# Interface edits to a minibinder against a YCII-related domain

The binder covers a surface of a gammaproteobacterial YCII-related domain-containing protein where a helix bearing phenylalanine and methionine lies beside strands and polar loops.

Target sequence: MKYMLLIYNNPEQQPAYGTPEFETMMAGFFAANEKMKSDGVLVDGESLKEPQTATSVRIKAGKTETMDGPFAETREYLGGYYVVDVPDEESAIKYAEMIPSATFGTIEVRAMMDYNPAG

Starting minibinder, 93 residues: SSRRRARALLELFREASEREREAVRSAVREALKVARGSGFLAGVDPDDDEALLDVAGANLRVFKEYAPSFVDDPEALRLVLRIFRRVDEEARQ

Here is the predicted structure of the unmutated complex.
Amino acid sequence: MKYMLLIYNNPEQQPAYGTPEFETMMAGFFAANEKMKSDGVLVDGESLKEPQTATSVRIKAGKTETMDGPFAETREYLGGYYVVDVPDEESAIKYAEMIPSATFGTIEVRAMMDYNPAG
Amino acid sequence: SSRRRARALLELFREASEREREAVRSAVREALKVARGSGFLAGVDPDDDEALLDVAGANLRVFKEYAPSFVDDPEALRLVLRIFRRVDEEARQ
Repeated sequence: MKYMLLIYNNPEQQPAYGTPEFETMMAGFFAANEKMKSDGVLVDGESLKEPQTATSVRIKAGKTETMDGPFAETREYLGGYYVVDVPDEESAIKYAEMIPSATFGTIEVRAMMDYNPAG
Repeated sequence: SSRRRARALLELFREASEREREAVRSAVREALKVARGSGFLAGVDPDDDEALLDVAGANLRVFKEYAPSFVDDPEALRLVLRIFRRVDEEARQ
């Protein structure tokens, strides 16, 4: 079953660049990625640019409106995602726990709809 | 310090052969693709050698440890690790 791991970062909680804590956080990302790849469960993953580069779009009364920035105003901003193919949610959560954003932000684990189940 | 290692890596990079420079550049770019999933390095321009080397030098221990995960060619890996090892030697000066 495929699960999306949505990575939400909290800039106020992250270690400062150039500190040993930052280096440890970076190692955590490398370790998580290596583990998912070596276990053969990593299906997809991408990074997003900073939230201030975003544009939000909606249609209101038949007219397109655009606003600079992300739609949601939160302390935690979407930074990227992984898709993992694992047996169950418990397995997906174990991989999410390895991602440093689980400590310095939040990982949202959500099952993906499967319209083409494997035979 | 992380600043001393970053300066030393930049100096060694500038003195390196084109093959060595490309091996280091490629390895750092591949590593940053992984770290970009976090968003915390999203502002690092992969076409700016100085920015790439600053990140790699400041976090050299991690880049050395995981280099085999990002460098498939054994010769390129040897070149990258040789440069990274020399950074620690130079930074202690």

All structures and binding effects here are computed, and however believable, none has been measured. Target residues are labelled as such; all others belong to the binder. Each mutant is built on and compared with the current lead, initially the starting design.

## Mutant 1

S38R+F40L+A42D alters the binder's loop, where S38 touches target N9 and F29, F40 covers target F22, M25, M26 and F29, and A42 meets target K49 and E50. The predicted effect is strongly negative. No reliable complex emerges, perhaps because hydrophobic coverage shrinks as new charges arrive.

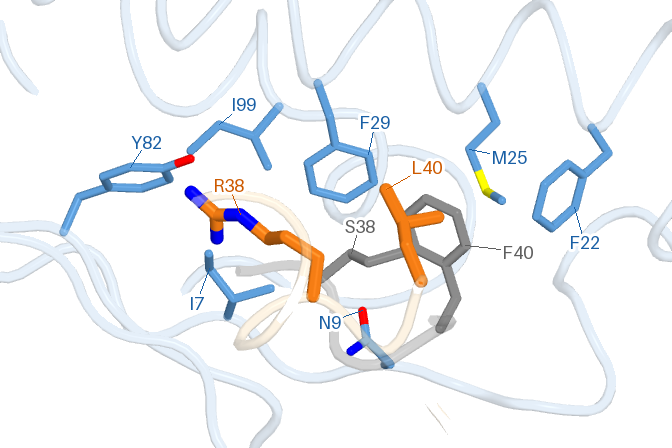
F40L+S38R on the earlier pose, with old side chains gray, new ones orange, and target residues, including N9, F22 and F29, blue. These views use one predicted model apiece and draw its polar contacts as dashes; a bond that most other predictions lack is treated as absent in the text.

## Mutant 2

In helix 3, F63L+Y66R+F70L replaces rings that respectively contact target M26, cover target F30, A31 and E34, and graze target F30. Predicted affinity is far lower. The binder cannot be placed with confidence, suggesting that these aromatics collectively help seat it.

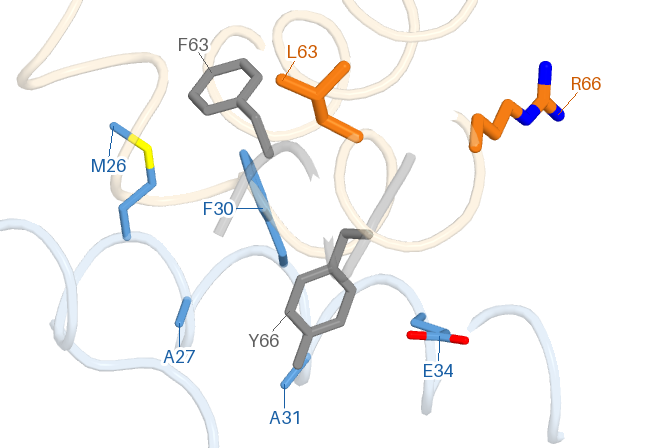
Y66R+F63L on the earlier pose, beside target M26, F30 and E34.

## Mutant 3

N59S+L60Q+R61Y also changes helix 3: N59 rests on target F22 and M26, while L60 grazes target E23 and R61 forms a salt bridge with it. This mutant is greatly inferior by the score. Its placement is uncertain, leaving the cause unresolved.

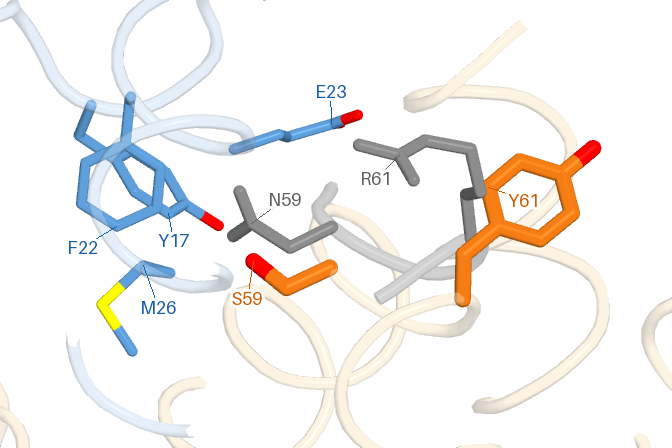
N59S+R61Y near target F22, E23 and M26.

## Mutant 4

G37A+N59A+V62A affects a loop backbone hydrogen bond to target S47, the N59 contacts, and V62's packing against target E23, M26, A27 and F30. Binding is predicted to weaken sharply. No dependable pose results; reduced packing or a stiffer loop could be responsible.

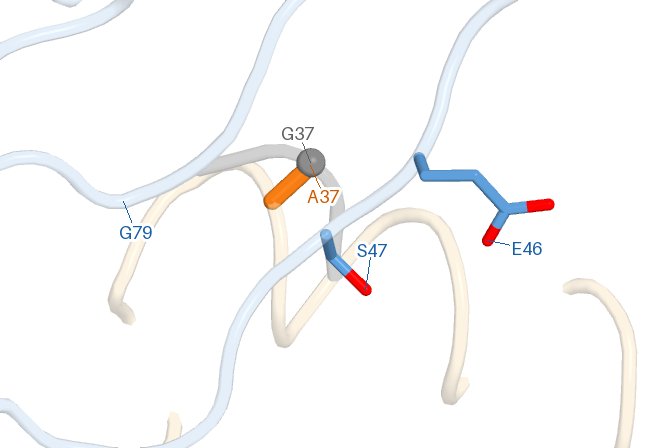
G37A beside target E46, S47 and G79.

## Mutant 5

V55I+V62I+F63M exchanges hydrophobic residues, with V55 facing target Y17 and the others the target helix around M26. The combination is computed to be highly unfavorable. It yields no credible complex, so shape may matter beyond hydrophobicity.

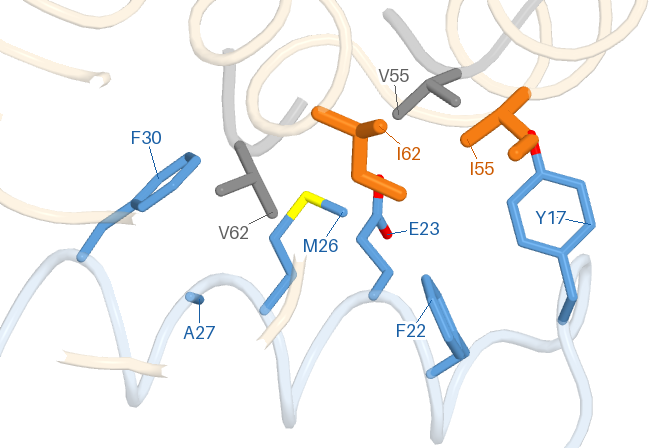
V62I+V55I on the earlier pose, near target Y17, M26 and F30.

## Mutant 6

A31G+V34I+R61G edits two helix 2 residues on target F30, with V34 also touching target N33, and removes the salt bridge to target E23. Predicted affinity is higher, and this becomes the current lead. The glycines make little contact, but I34 additionally reaches target F29, K33 pairs with target E46, and R36 meets target S47. These gains plausibly outweigh some lost loop contacts, although no single edit can be credited.

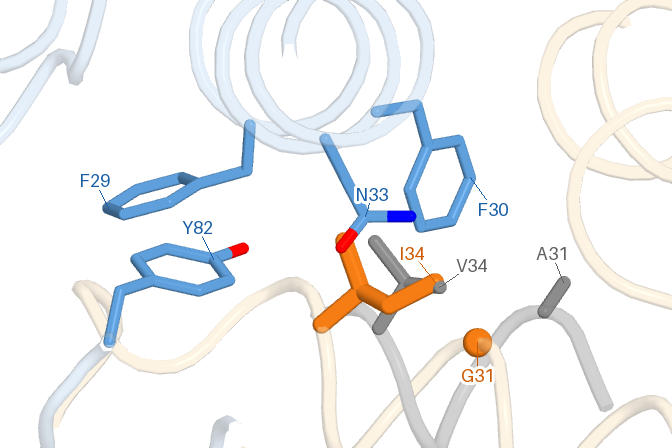
V34I+A31G against target F29, F30 and N33.

## Mutant 7

F40E+A42K+N59A replaces F40, now on target Y17, A42, skimming target L48 and E50, and N59, on target M26. The predicted effect is very negative. No trustworthy pose remains, possibly reflecting lost packing at positions 40 and 59.

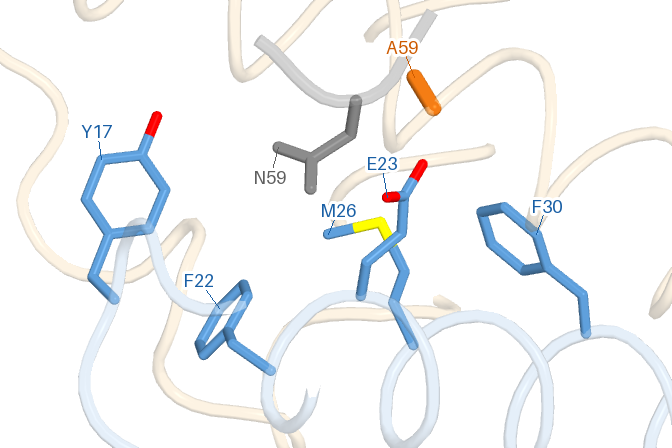
N59A on the earlier pose, near target F22, M26 and F30.

## Mutant 8

R19E+A42K+N59A repeats two of those edits and reverses the charge of helix 2's R19, which lacks a persistent target contact. Predicted affinity is much lower. Placement is unreliable even with F40 retained, casting suspicion on the shared edits.

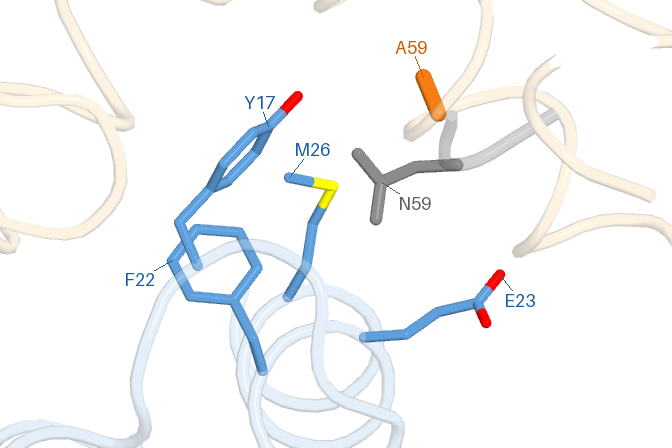
N59A on the earlier pose, facing target Y17, F22 and M26.

## Mutant 9

In G31I+A35F+R36Q, G31 and the loop's A35 only brush the target helix, whereas R36 lies against target I7, E46, S47 and Y82 and hydrogen-bonds to target N9, G45 and E46. The mutant is far inferior by the score. I31 and F35 both engage target F30, but Q36 holds only target E46, and K33 loses its salt bridge. Added hydrophobic contact apparently cannot offset a looser hold on the strands.

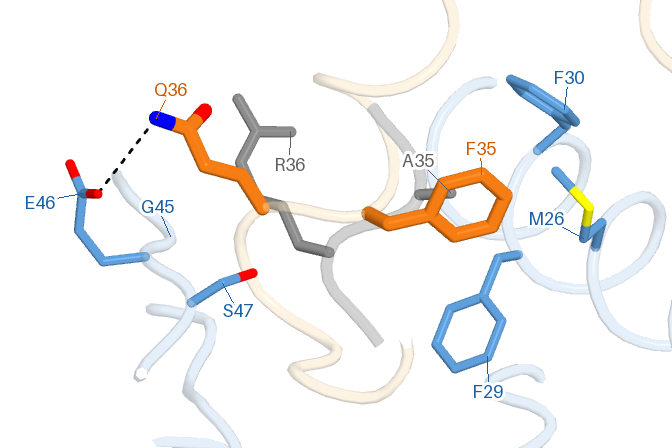
R36Q+A35F near target F29, F30 and E46, with the old binder overlaid on the new pose.

## Mutant 10

R36Y+L41Q+F70I changes that same arginine, the loop's L41 on target F22 and M26, and F70 on target F30. The predicted effect is roughly neutral, and the current lead stays. Y36, Q41 and I70 contact target S47, E50 and F30 respectively. These contacts may compensate, so R36 is replaceable in this combination.

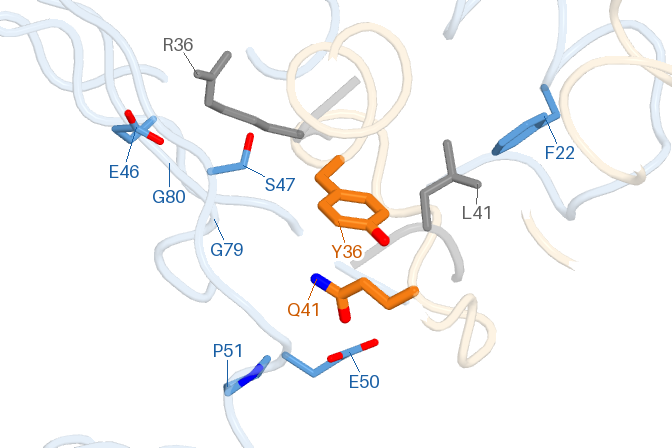
R36Y+L41Q near target F22, S47 and E50.

## Mutant 11

A35E+V62I+D72E alters A35, close to target M26, F29 and F30, V62 on the target helix, and D72, a loop residue paired with target K37. It is predicted to weaken binding. E35 meets target F29, I62 loses target M26, and the salt bridges from positions 33 and 72 disappear. Those losses, or a charge beside hydrophobic residues, may explain the decline.

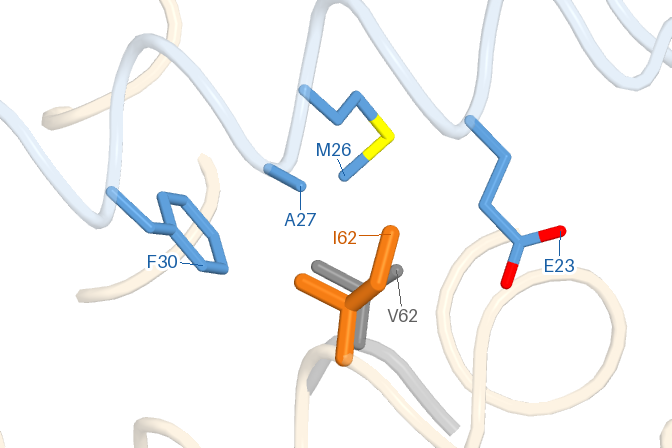
V62I against target E23, M26, A27 and F30.

## Mutant 12

A35L+R36E+F70L revisits the lightly engaged A35, the strand-bound R36 and the ring on target F30. The result is computed to be unfavorable. L35 nestles against target M26, F29 and F30, but E36 and L70 make only glancing contact. Repulsion between E36 and target E46 may contribute.

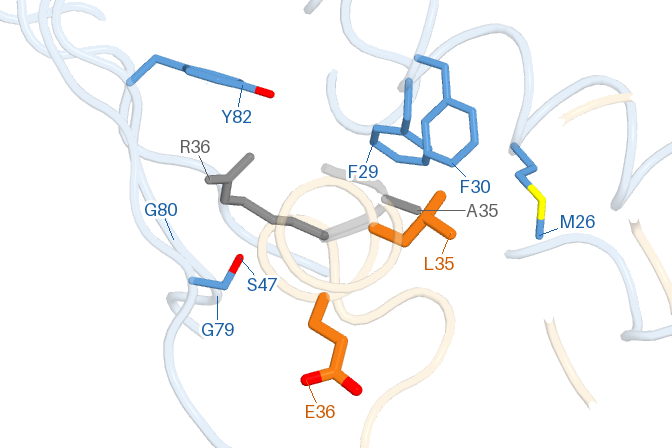
R36E+A35L near target M26, F29, S47 and Y82.

## Mutant 13

K33N+V62L+Y66F replaces K33, which bonds to target G45 and E46, and two residues on target A27 and F30. Predicted affinity is lower. N33 hydrogen-bonds to target S47 instead, L62 loses target E23, and F66 loses target A27. The missing charge pair and altered helix fit are both plausible causes.

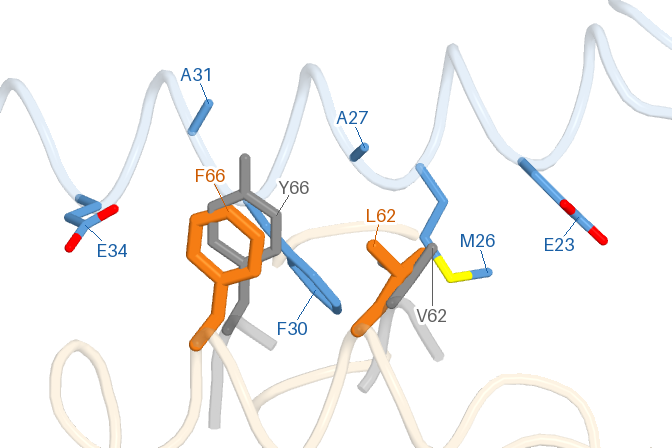
V62L+Y66F along target A27, F30 and E34.

## Mutant 14

G37A+A42I+N59S changes G37, loosely adjoining target N9, Q14, F29 and S101, the peripheral A42, and N59 on target M26. The predicted effect is negative. I42 reaches target F22, but S59 scarcely engages, I34 loses target F29, and F40 loses target Y17. The loop may have shifted at a net cost.

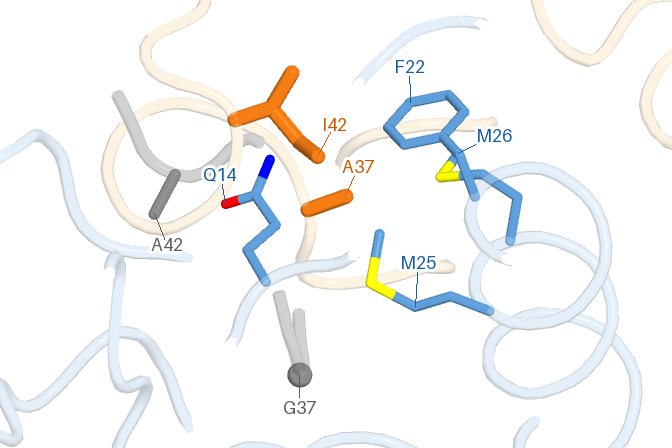
G37A+A42I near target Q14 and F22, with the old binder overlaid on the new pose.

## Mutant 15

G31T+F40W+Y66H edits G31 near target F30, F40 on target Y17, and Y66 across target A27, F30, A31 and E34. Binding is predicted to weaken greatly. T31 and H66 rest only on target F30, W40 merely grazes target N9, and K33's salt bridge breaks. Neither new ring seems to fit as its predecessor does.

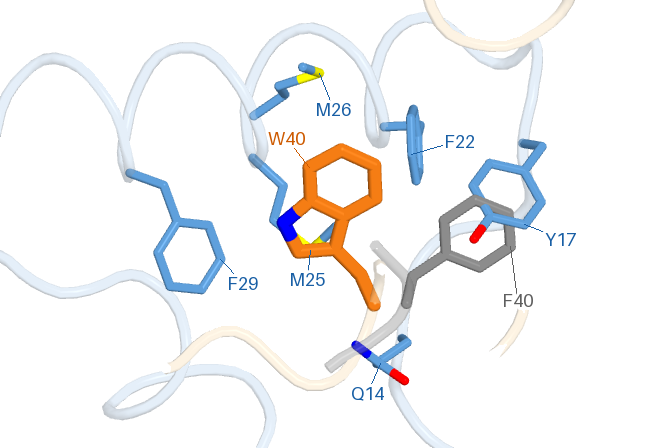
F40W near target Y17, F22 and M26, with the old binder overlaid on the new pose.

## Mutant 16

K33R+A42K+V62A changes K33 at target G45 and E46, A42 near target L48 and E50, and V62 on target E23, M26, A27 and F30. Superior by the score, it becomes the current lead. R33 preserves the hydrogen bond and salt bridge, while K42 has no lasting contact. A62 still meets target A27 and F30, the G61 and A62 backbones hydrogen-bond to target E23, and D54 bonds to target Y17. Alanine may let helix 3 approach more closely, though mutant 4 shows that V62A does not guarantee a gain.

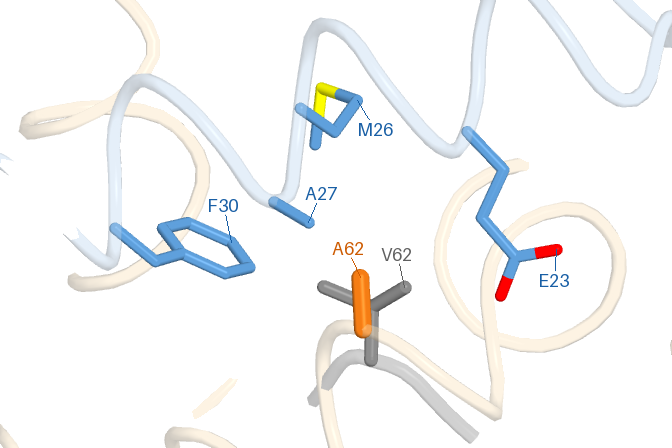
V62A against target E23, M26, A27 and F30.

## Mutant 17

R33A+A62K+Y66I replaces the partner of target E46 and two residues lying on target A27 and F30. It is computed to be strongly unfavorable. No convincing pose is found, plausibly because a salt bridge and a ring vanish while lysine crowds the helix contact.

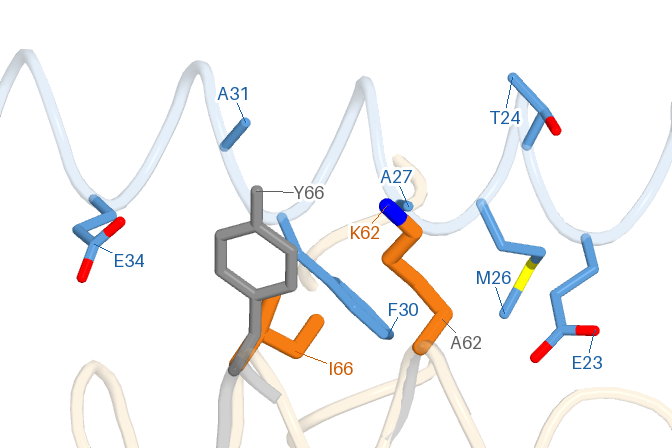
Y66I+A62K on the earlier pose, near target E23, A27, F30 and E34.

## What the target asks of a binder

Mutant 16 is the best design overall, far superior to the start by the score, and carries A31G+K33R+V34I+A42K+R61G+V62A.

Final sequence: SSRRRARALLELFREASEREREAVRSAVREGLRIARGSGFLKGVDPDDDEALLDVAGANLGAFKEYAPSFVDDPEALRLVLRIFRRVDEEARQ

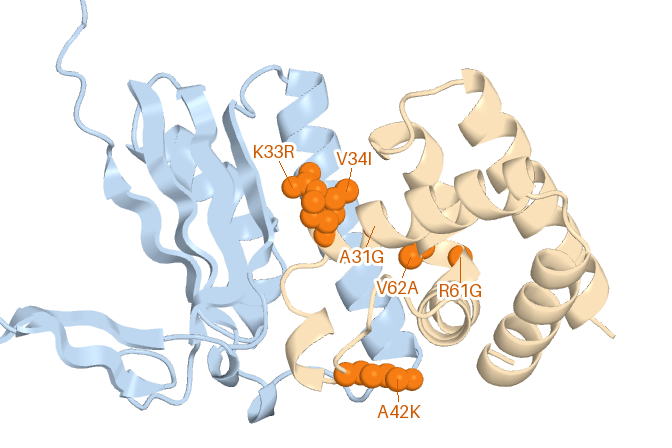
The final complex, with the target pale blue, the binder pale orange, and side chains that differ from the start as orange spheres.

The predictions favor hydrophobic coverage of target F22, M26, F29 and F30, supplied in the confidently modelled final interface by I34, A35, L41 and the aromatic F63, Y66 and F70. At the strands, they favor a long positive side chain at position 33 opposite target E46, with R36 reaching target G45 and Y82. Small residues at 61 and 62 appear to suit backbone bonding to target E23, while the acidic D54 and D72 engage target Y17 and K37.

Because edits always come in groups, individual preferences remain inferences. With that caution, the predictions favor keeping G37, F40, N59, F63 and Y66, and avoiding anything larger than valine at 62, a neutral residue at 33, or an acid at 35 or 36.